Designing a minibinder against a Borrelia cytosolic protein

The target was a cytosolic protein from Borrelia, possibly just one domain of it.

Target sequence: MMVGIGLAVTDSIKRYSKPMLLFKRDLIKNRTNASYEKKIDRKNSTKFEGVFLLKSEENIELFNSNVYIREIRAKVYTLSTLDFNREDQVLIGDNWMEIISLVKYFDVYFYGKVGYTILMLRKL

Starting binder, 72 residues: SEKEKLIEIFLKSVKENDIKEIFIEFAALTGKPLLPPPENSNDKEELKKYFSQYTPEQLEQYLKIAEKIVSQ

Modelled complex:
Amino acid sequence: MMVGIGLAVTDSIKRYSKPMLLFKRDLIKNRTNASYEKKIDRKNSTKFEGVFLLKSEENIELFNSNVYIREIRAKVYTLSTLDFNREDQVLIGDNWMEIISLVKYFDVYFYGKVGYTILMLRKL
Amino acid sequence: SEKEKLIEIFLKSVKENDIKEIFIEFAALTGKPLLPPPENSNDKEELKKYFSQYTPEQLEQYLKIAEKIVSQ
Repeated sequence: MMVGIGLAVTDSIKRYSKPMLLFKRDLIKNRTNASYEKKIDRKNSTKFEGVFLLKSEENIELFNSNVYIREIRAKVYTLSTLDFNREDQVLIGDNWMEIISLVKYFDVYFYGKVGYTILMLRKL
Repeated sequence: SEKEKLIEIFLKSVKENDIKEIFIEFAALTGKPLLPPPENSNDKEELKKYFSQYTPEQLEQYLKIAEKIVSQ
């Protein structure tokens, strides 16, 4: 029996995984003017697990002005199949993070049934 | 030896959180079961023992992955 890439990576991700909460960015109706706004509903969350990796602080230029601020970046490796999207938020311990991008991988040698997702995060 | 040189380069180049990411990516690249890394990644002697289980070819793969991760 071939030991597939998916089995080894699954064991590694499970080993370091911590509980996390996903908060979706949804359209929320404005009751006053019957319009919709994109907001995070922090009253509704979905549990998942992932490996939280703080990367480094980055200096982010403000408004092309050579004025810089620090921004904390992180990654999450997860086996979760939740519908992650840019601008969704993730709560990890006391850290509120925003998904700025993501990459999904599938192990084709296991019929595409074992995979993982990398979330690129910034701290809010 | 070449193996010892590779291990020393690796140990000088990577942070604790980068090590976890490297282990995950190495598992993804090679498909082999990994022994758990040492719990205390600040202990260079334990890290040397851990990496000694791998061939020089595998250690070169580790270094390529580490370079990508550290450069991010």

The site on the target combined a helix, carrying I5, A8, V9, S12, I13, R15 and Y16, with strands carrying V51, L53, L54, K55, K75, Y77 and Y116. The binder met it mainly through its second helix. All structures and binding outcomes here were computed predictions, not measurements. Each trial was made from, and compared with, the best design at that point, called the parent.

Trial 1 made P36L, replacing a binder loop proline that packed on target R15. Where P36L was made, predicted affinity slipped, and the parent stayed. The variant had no reliable placement on the target. Proline restricts the backbone, so leucine may have loosened the loop.

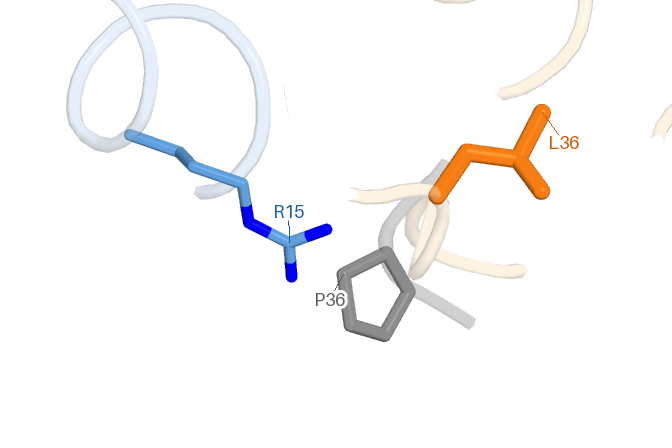
P36L beside target R15, with the old side chain gray, the new one orange and target residues blue. Throughout, dashed lines are the polar contacts of just the one model drawn; the discussion ignores those that don't recur across predictions.

Trial 2 made N17D+K20I+G31K+K32S. Binder K20 had packed on target Y16 and L53. Binder N17 had only grazed target L53 and L54, while G31 and K32 lay lightly against the target helix. When these substitutions were applied, modelled binding strengthened, and the variant became the parent. D17 packed on target L53 and hydrogen-bonded to the backbone of L54, I20 kept the lysine's partners, and K31 formed a salt bridge with target D107. S32 remained marginal, and binder E21 stopped packing on target K75. Isoleucine plausibly suited its greasy neighbours better than lysine had, but no single substitution could be credited.

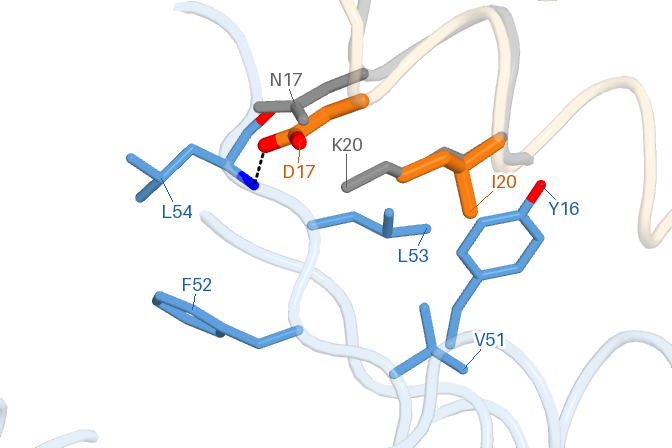
K20I and N17D near target Y16, L53 and L54.

Trial 3 made L11Q+I24L+S32D+E39Y. Binder I24 sat among target S12, I13, V51 and Y77. Binder S32 brushed target I5 and A8, and L11 and E39 had no lasting contact. Under this variant, the predicted interaction was strongly disfavoured, and the parent was kept. No dependable binding arrangement emerged. Leucine branches differently from isoleucine and may have fitted poorly between the target's helix and strands, although the other substitutions could also have been responsible.

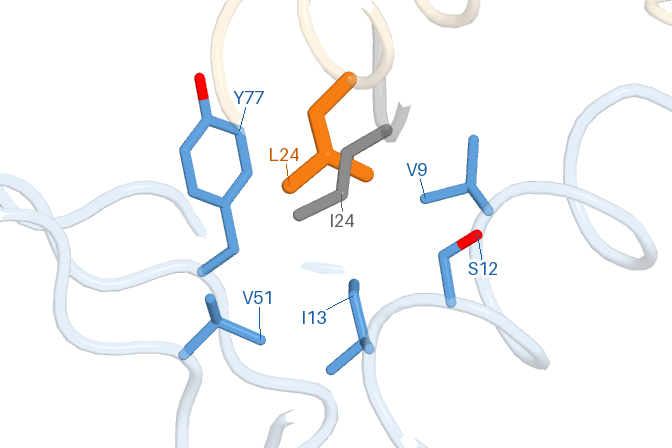
I24L among target V9, S12, I13, V51 and Y77.

Trial 4 made L35W, at a binder loop position with no consistent target contact. With L35W, the modelled complex seemed more loosely bound, and the substitution was dropped. The tryptophan packed on target D11 and S12 and hydrogen-bonded to D11, while binder K31 lost its salt bridge. The bulky ring may have displaced the loop, a reminder that added contacts need not improve a design.

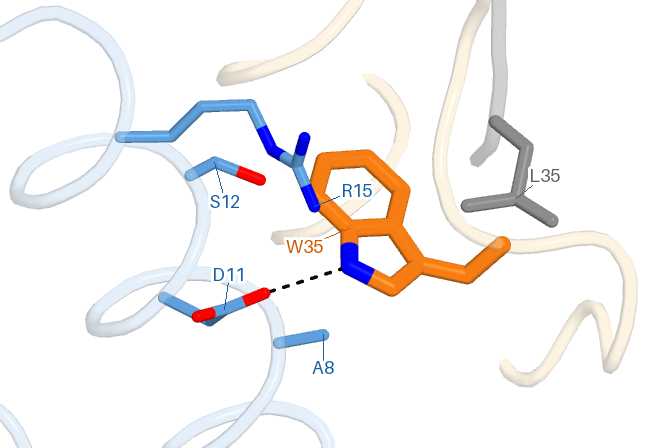
L35W near target A8, D11, S12 and R15.

Trial 5 made D17F, replacing the binder aspartate that packed on target L53 and bonded to the backbone of L54. There was reason to expect that D17F made binding weaker, so the parent stood. The variant could not be placed with confidence. Phenylalanine has no side-chain group to satisfy an exposed backbone, and this strand edge probably preferred a small polar partner.

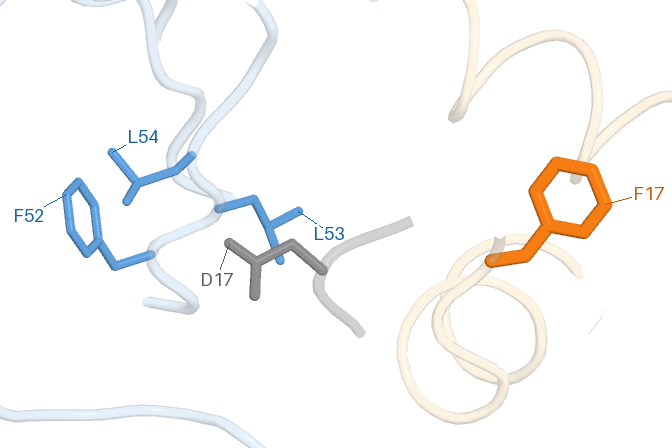
D17F laid onto the parent's pose, beside target F52, L53 and L54.

Trial 6 made K15Y+E21S+I24A+K31P. Binder K15 hydrogen-bonded to the backbone of target L54. Binder E21 formed salt bridges with target K55 and K75, packed on L53 and Y77, and hydrogen-bonded to Y77. Binder I24 lay between helix and strands, and K31 paired with target D107. Where these substitutions were made, predicted affinity fell sharply, and none was retained. The position of the binder became uncertain. Removing a charge and a central hydrophobic side chain together was a likely cause, though their shares could not be separated.

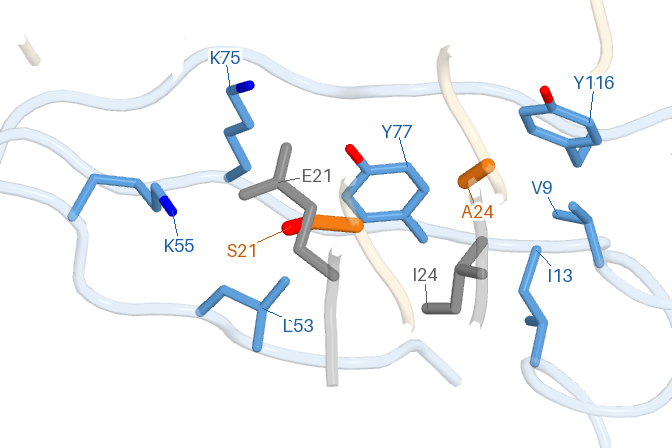
I24A and E21S facing target I13, L53, K55, K75 and Y77.

Trial 7 made D17L+E25Q+A27V+L35F. Binder D17 held the target's strand edge, E25 packed on and hydrogen-bonded to target Y77, A27 rested on target A8 and V9, and L35 had no regular partner. When this set was applied, computed binding weakened, leaving the parent in place. L17 lost the aspartate's contacts, Q25 kept only the hydrogen bond, V27 kept alanine's partners, and F35 found none. Binder I24 also lost target S12, and K31 lost D107. The result fitted a preference for a polar residue at binder position 17, without proving it.

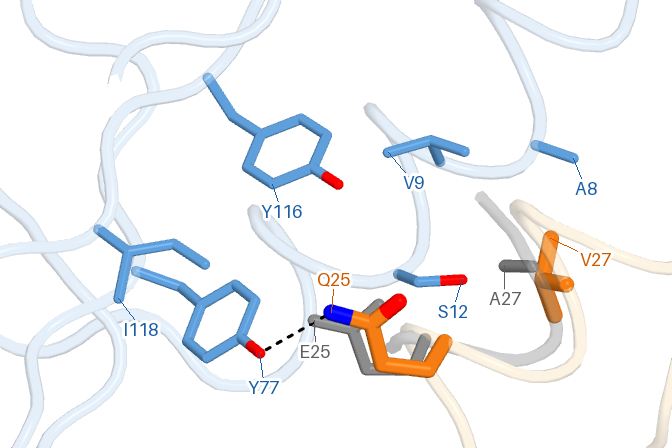
A27V and E25Q near target A8, V9, S12 and Y77.

Trial 8 made E21Q alone, altering the binder glutamate that bridged target K55 and K75 and lay against L53 and Y77. Under E21Q, the predicted interaction was heavily disfavoured, and the glutamate stayed. No trustworthy pose was found. Glutamine has nearly the same shape but no charge, which suggested that the target's lysines needed an anion here.

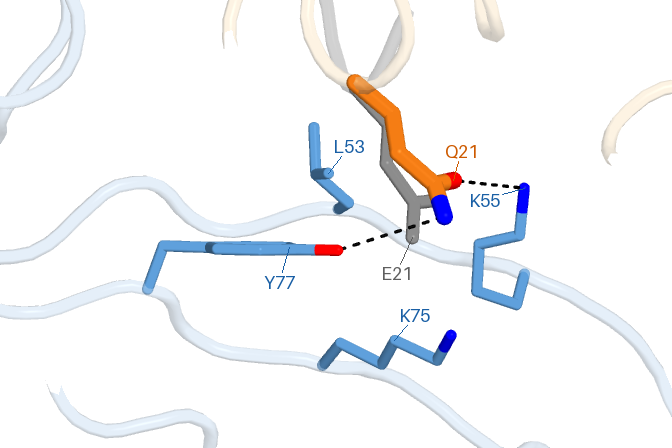
E21Q beside target L53, K55, K75 and Y77.

Trial 9 made F10Y in the binder's first helix, where the phenylalanine had no persistent target contact. With F10Y, the modelled complex seemed far more tightly bound, and this became the parent. The tyrosine made no steady contact either. Elsewhere, binder F23 gained packing on target S12, and K31 lost its bridge to D107, which was therefore apparently dispensable. The contacts did not explain so large a gain, which may have come from a shift in the binder's own packing.

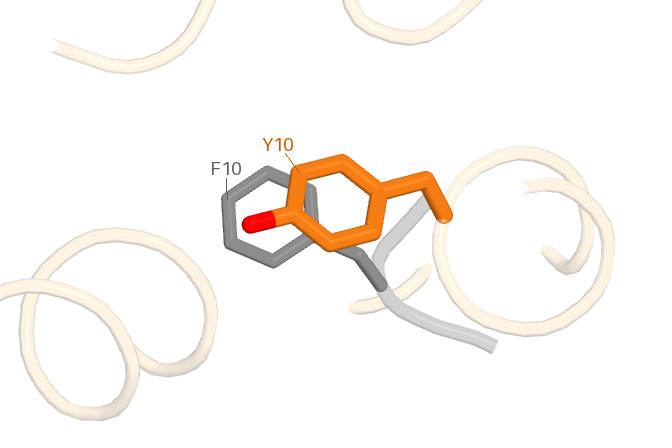
F10Y with the earlier binder laid onto the new pose and no target residue close enough to draw.

Trial 10 made E21I, at the binder glutamate that paired with target K55 and K75 and packed on L53, K75 and Y77. There was reason to expect that E21I made binding much weaker, and it was discarded. Again the binder had no convincing placement. Hydrophobic packing apparently could not replace the charge.

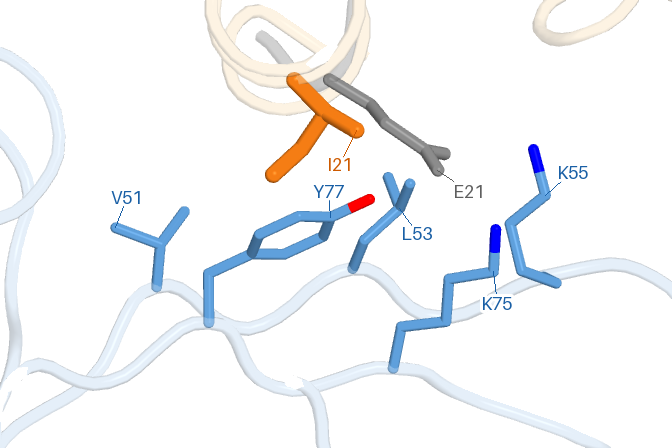
E21I near target V51, L53, K55, K75 and Y77.

Trial 11 made F23E, replacing a binder phenylalanine that packed on target S12 and Y16. Where F23E was made, predicted affinity climbed, and the variant was carried forward as the parent. The glutamate kept that packing, hydrogen-bonded to both residues and formed a salt bridge with target R15, although binder P36 no longer packed on R15. This side of the target helix offered hydroxyls and a positive charge, which a carboxylate probably served better than a nonpolar ring.

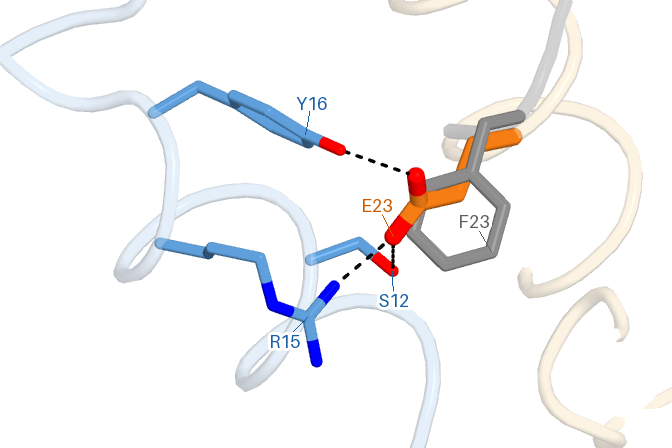
F23E beside target S12, R15 and Y16.

Trial 12 made S32K+Y50F+Y54N+Y62F. Binder S32 just reached target A8, and the three tyrosines had no stable contact with the target. When these substitutions were applied, modelled binding weakened, and the parent was retained. K32 also only skimmed A8, and the other new residues stayed off the interface. The contacts left the decline unexplained, though the tyrosines may have supported the binder's fold.

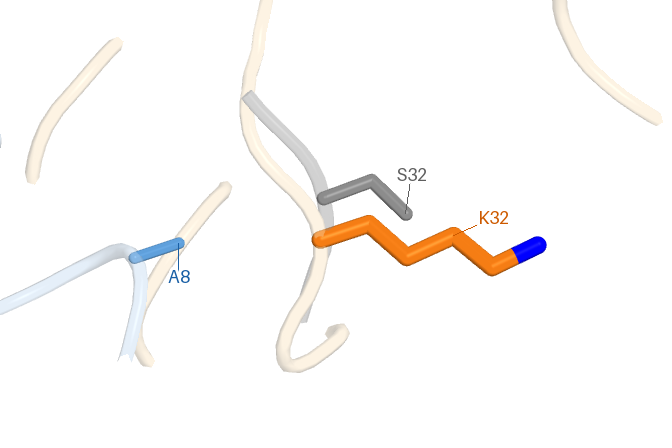
S32K near target A8.

Trial 13 made I20Y+E21W+A28V+K31D. Binder I20 packed on target Y16 and L53, and E21 engaged target K55, K75, L53 and Y77. Binder A28 packed on target V9 and Y116, and K31 now rested on target I5. Under this variant, the predicted interaction was severely disfavoured, so the parent remained. No clear pose was obtained. Losing the charge at binder position 21 could have sufficed, judging from earlier trials, and neighbouring aromatic rings may have added crowding.

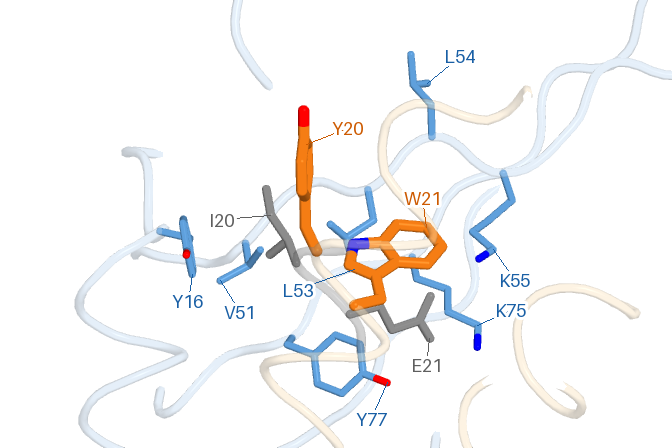
E21W and I20Y laid onto the parent's pose, near target Y16, L53, K55, K75 and Y77.

Trial 14 made E25Q alone, where the binder glutamate packed on and hydrogen-bonded to target Y77. With E25Q, the modelled complex seemed about as tightly bound, and the parent was unchanged. Glutamine gave up the packing but kept the hydrogen bond. Unlike binder position 21, this one appeared not to need a charge.

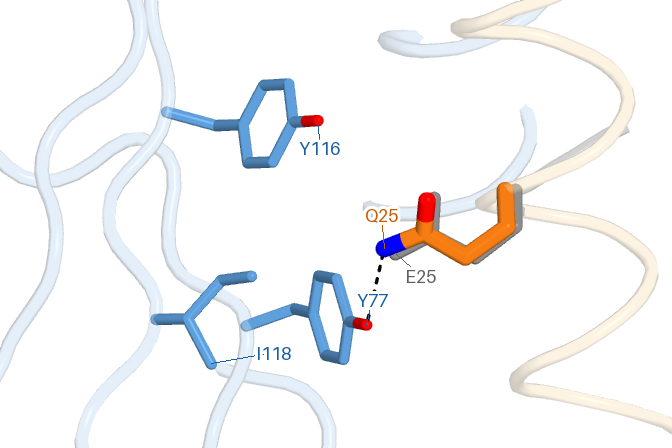
E25Q beside target Y77, Y116 and I118.

Trial 15 made E25A, at the same binder contact with target Y77. There was reason to expect that E25A made binding weaker, and it was not adopted. Alanine had no sustained contact with the target. Taken with the glutamine result, this suggested that the hydrogen bond to Y77 was what mattered.

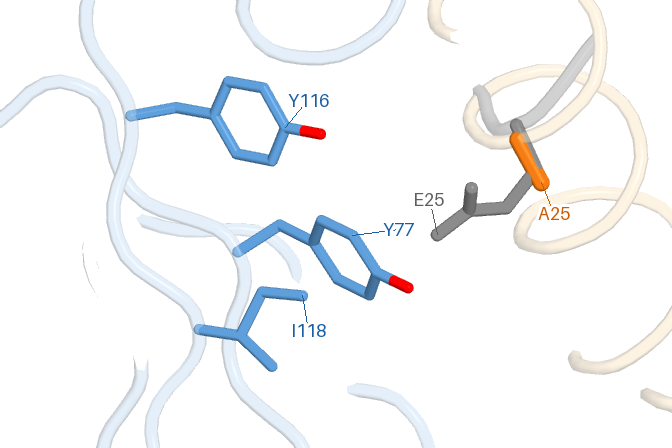
E25A beside target Y77, Y116 and I118.

Trial 16 made I20V, shortening the binder side chain that packed on target Y16 and L53. Where I20V was made, predicted affinity was roughly preserved, and the parent kept its isoleucine. Valine reached the same partners, so either branched hydrophobic residue seemed adequate.

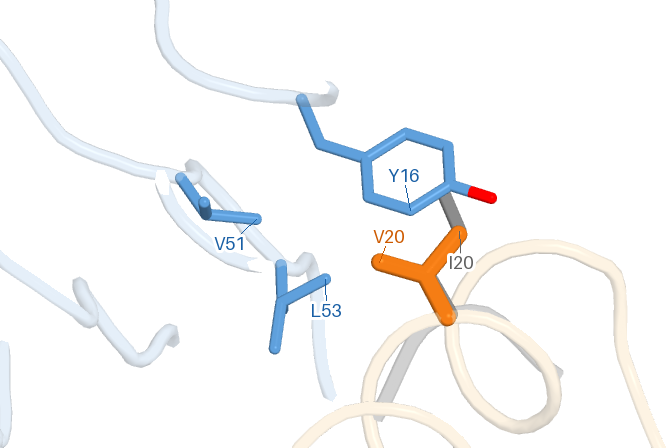
I20V near target Y16, V51 and L53.

Trial 17 made A28I, enlarging a binder residue that packed on target V9 and Y116. When A28I was applied, computed binding persisted almost unchanged, and the parent stayed. Isoleucine kept the same partners while polar contacts rearranged. Binder E25 gained a salt bridge with target K75, and binder Q72 moved its hydrogen bond from K75 to K55. Binder D18 lost its bridge to target K55, and E21 its hydrogen bond to Y77. These gains and losses may have cancelled.

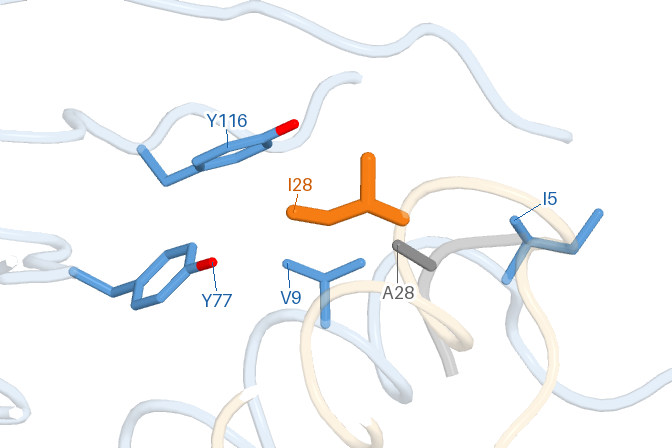
A28I among target I5, V9, Y77 and Y116.

The best design was the one from trial 11, carrying F10Y+N17D+K20I+F23E+G31K+K32S. It was predicted to bind far better than the starting binder, with a confidently modelled interface.

Final sequence: SEKEKLIEIYLKSVKEDDIIEIEIEFAALTKSPLLPPPENSNDKEELKKYFSQYTPEQLEQYLKIAEKIVSQ

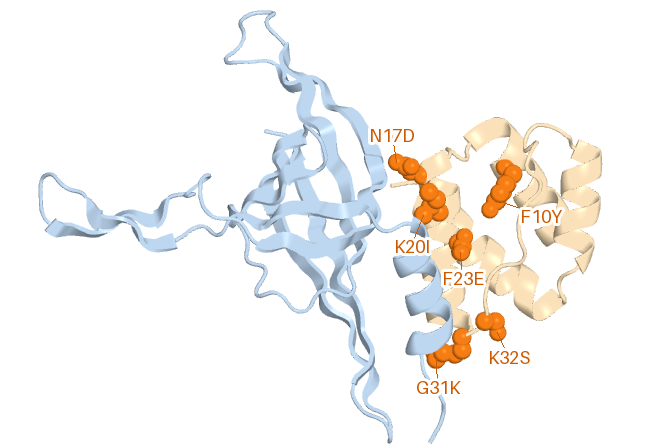
The whole final complex, with the target pale blue, the binder pale orange and side chains that differ from the start as orange spheres.

The predictions favoured a binder helix with a hydrophobic centre and well-placed polar groups around it. The centre comprised isoleucine or valine at binder position 20 against target Y16 and L53, I24 against target I13, V51 and Y77, and A27 and A28 against target V9, with room for isoleucine at 28. Around it, they favoured glutamate at binder position 21 for target K55 and K75, with D18 also reaching K55, and glutamate at 23 for target S12, R15 and Y16. Aspartate at binder position 17 suited the backbone of target L54, and glutamate or glutamine at 25 suited target Y77. Away from the interface, tyrosine was preferred at binder position 10.

Above all, the predictions argued against removing the charge at binder position 21. They also disfavoured hydrophobic residues at 17, alanine at 25, tryptophan at 35 and leucine in place of P36. Replacing I24 or the tyrosines at 50, 54 and 62 looked risky too, although those substitutions were only tested in combination.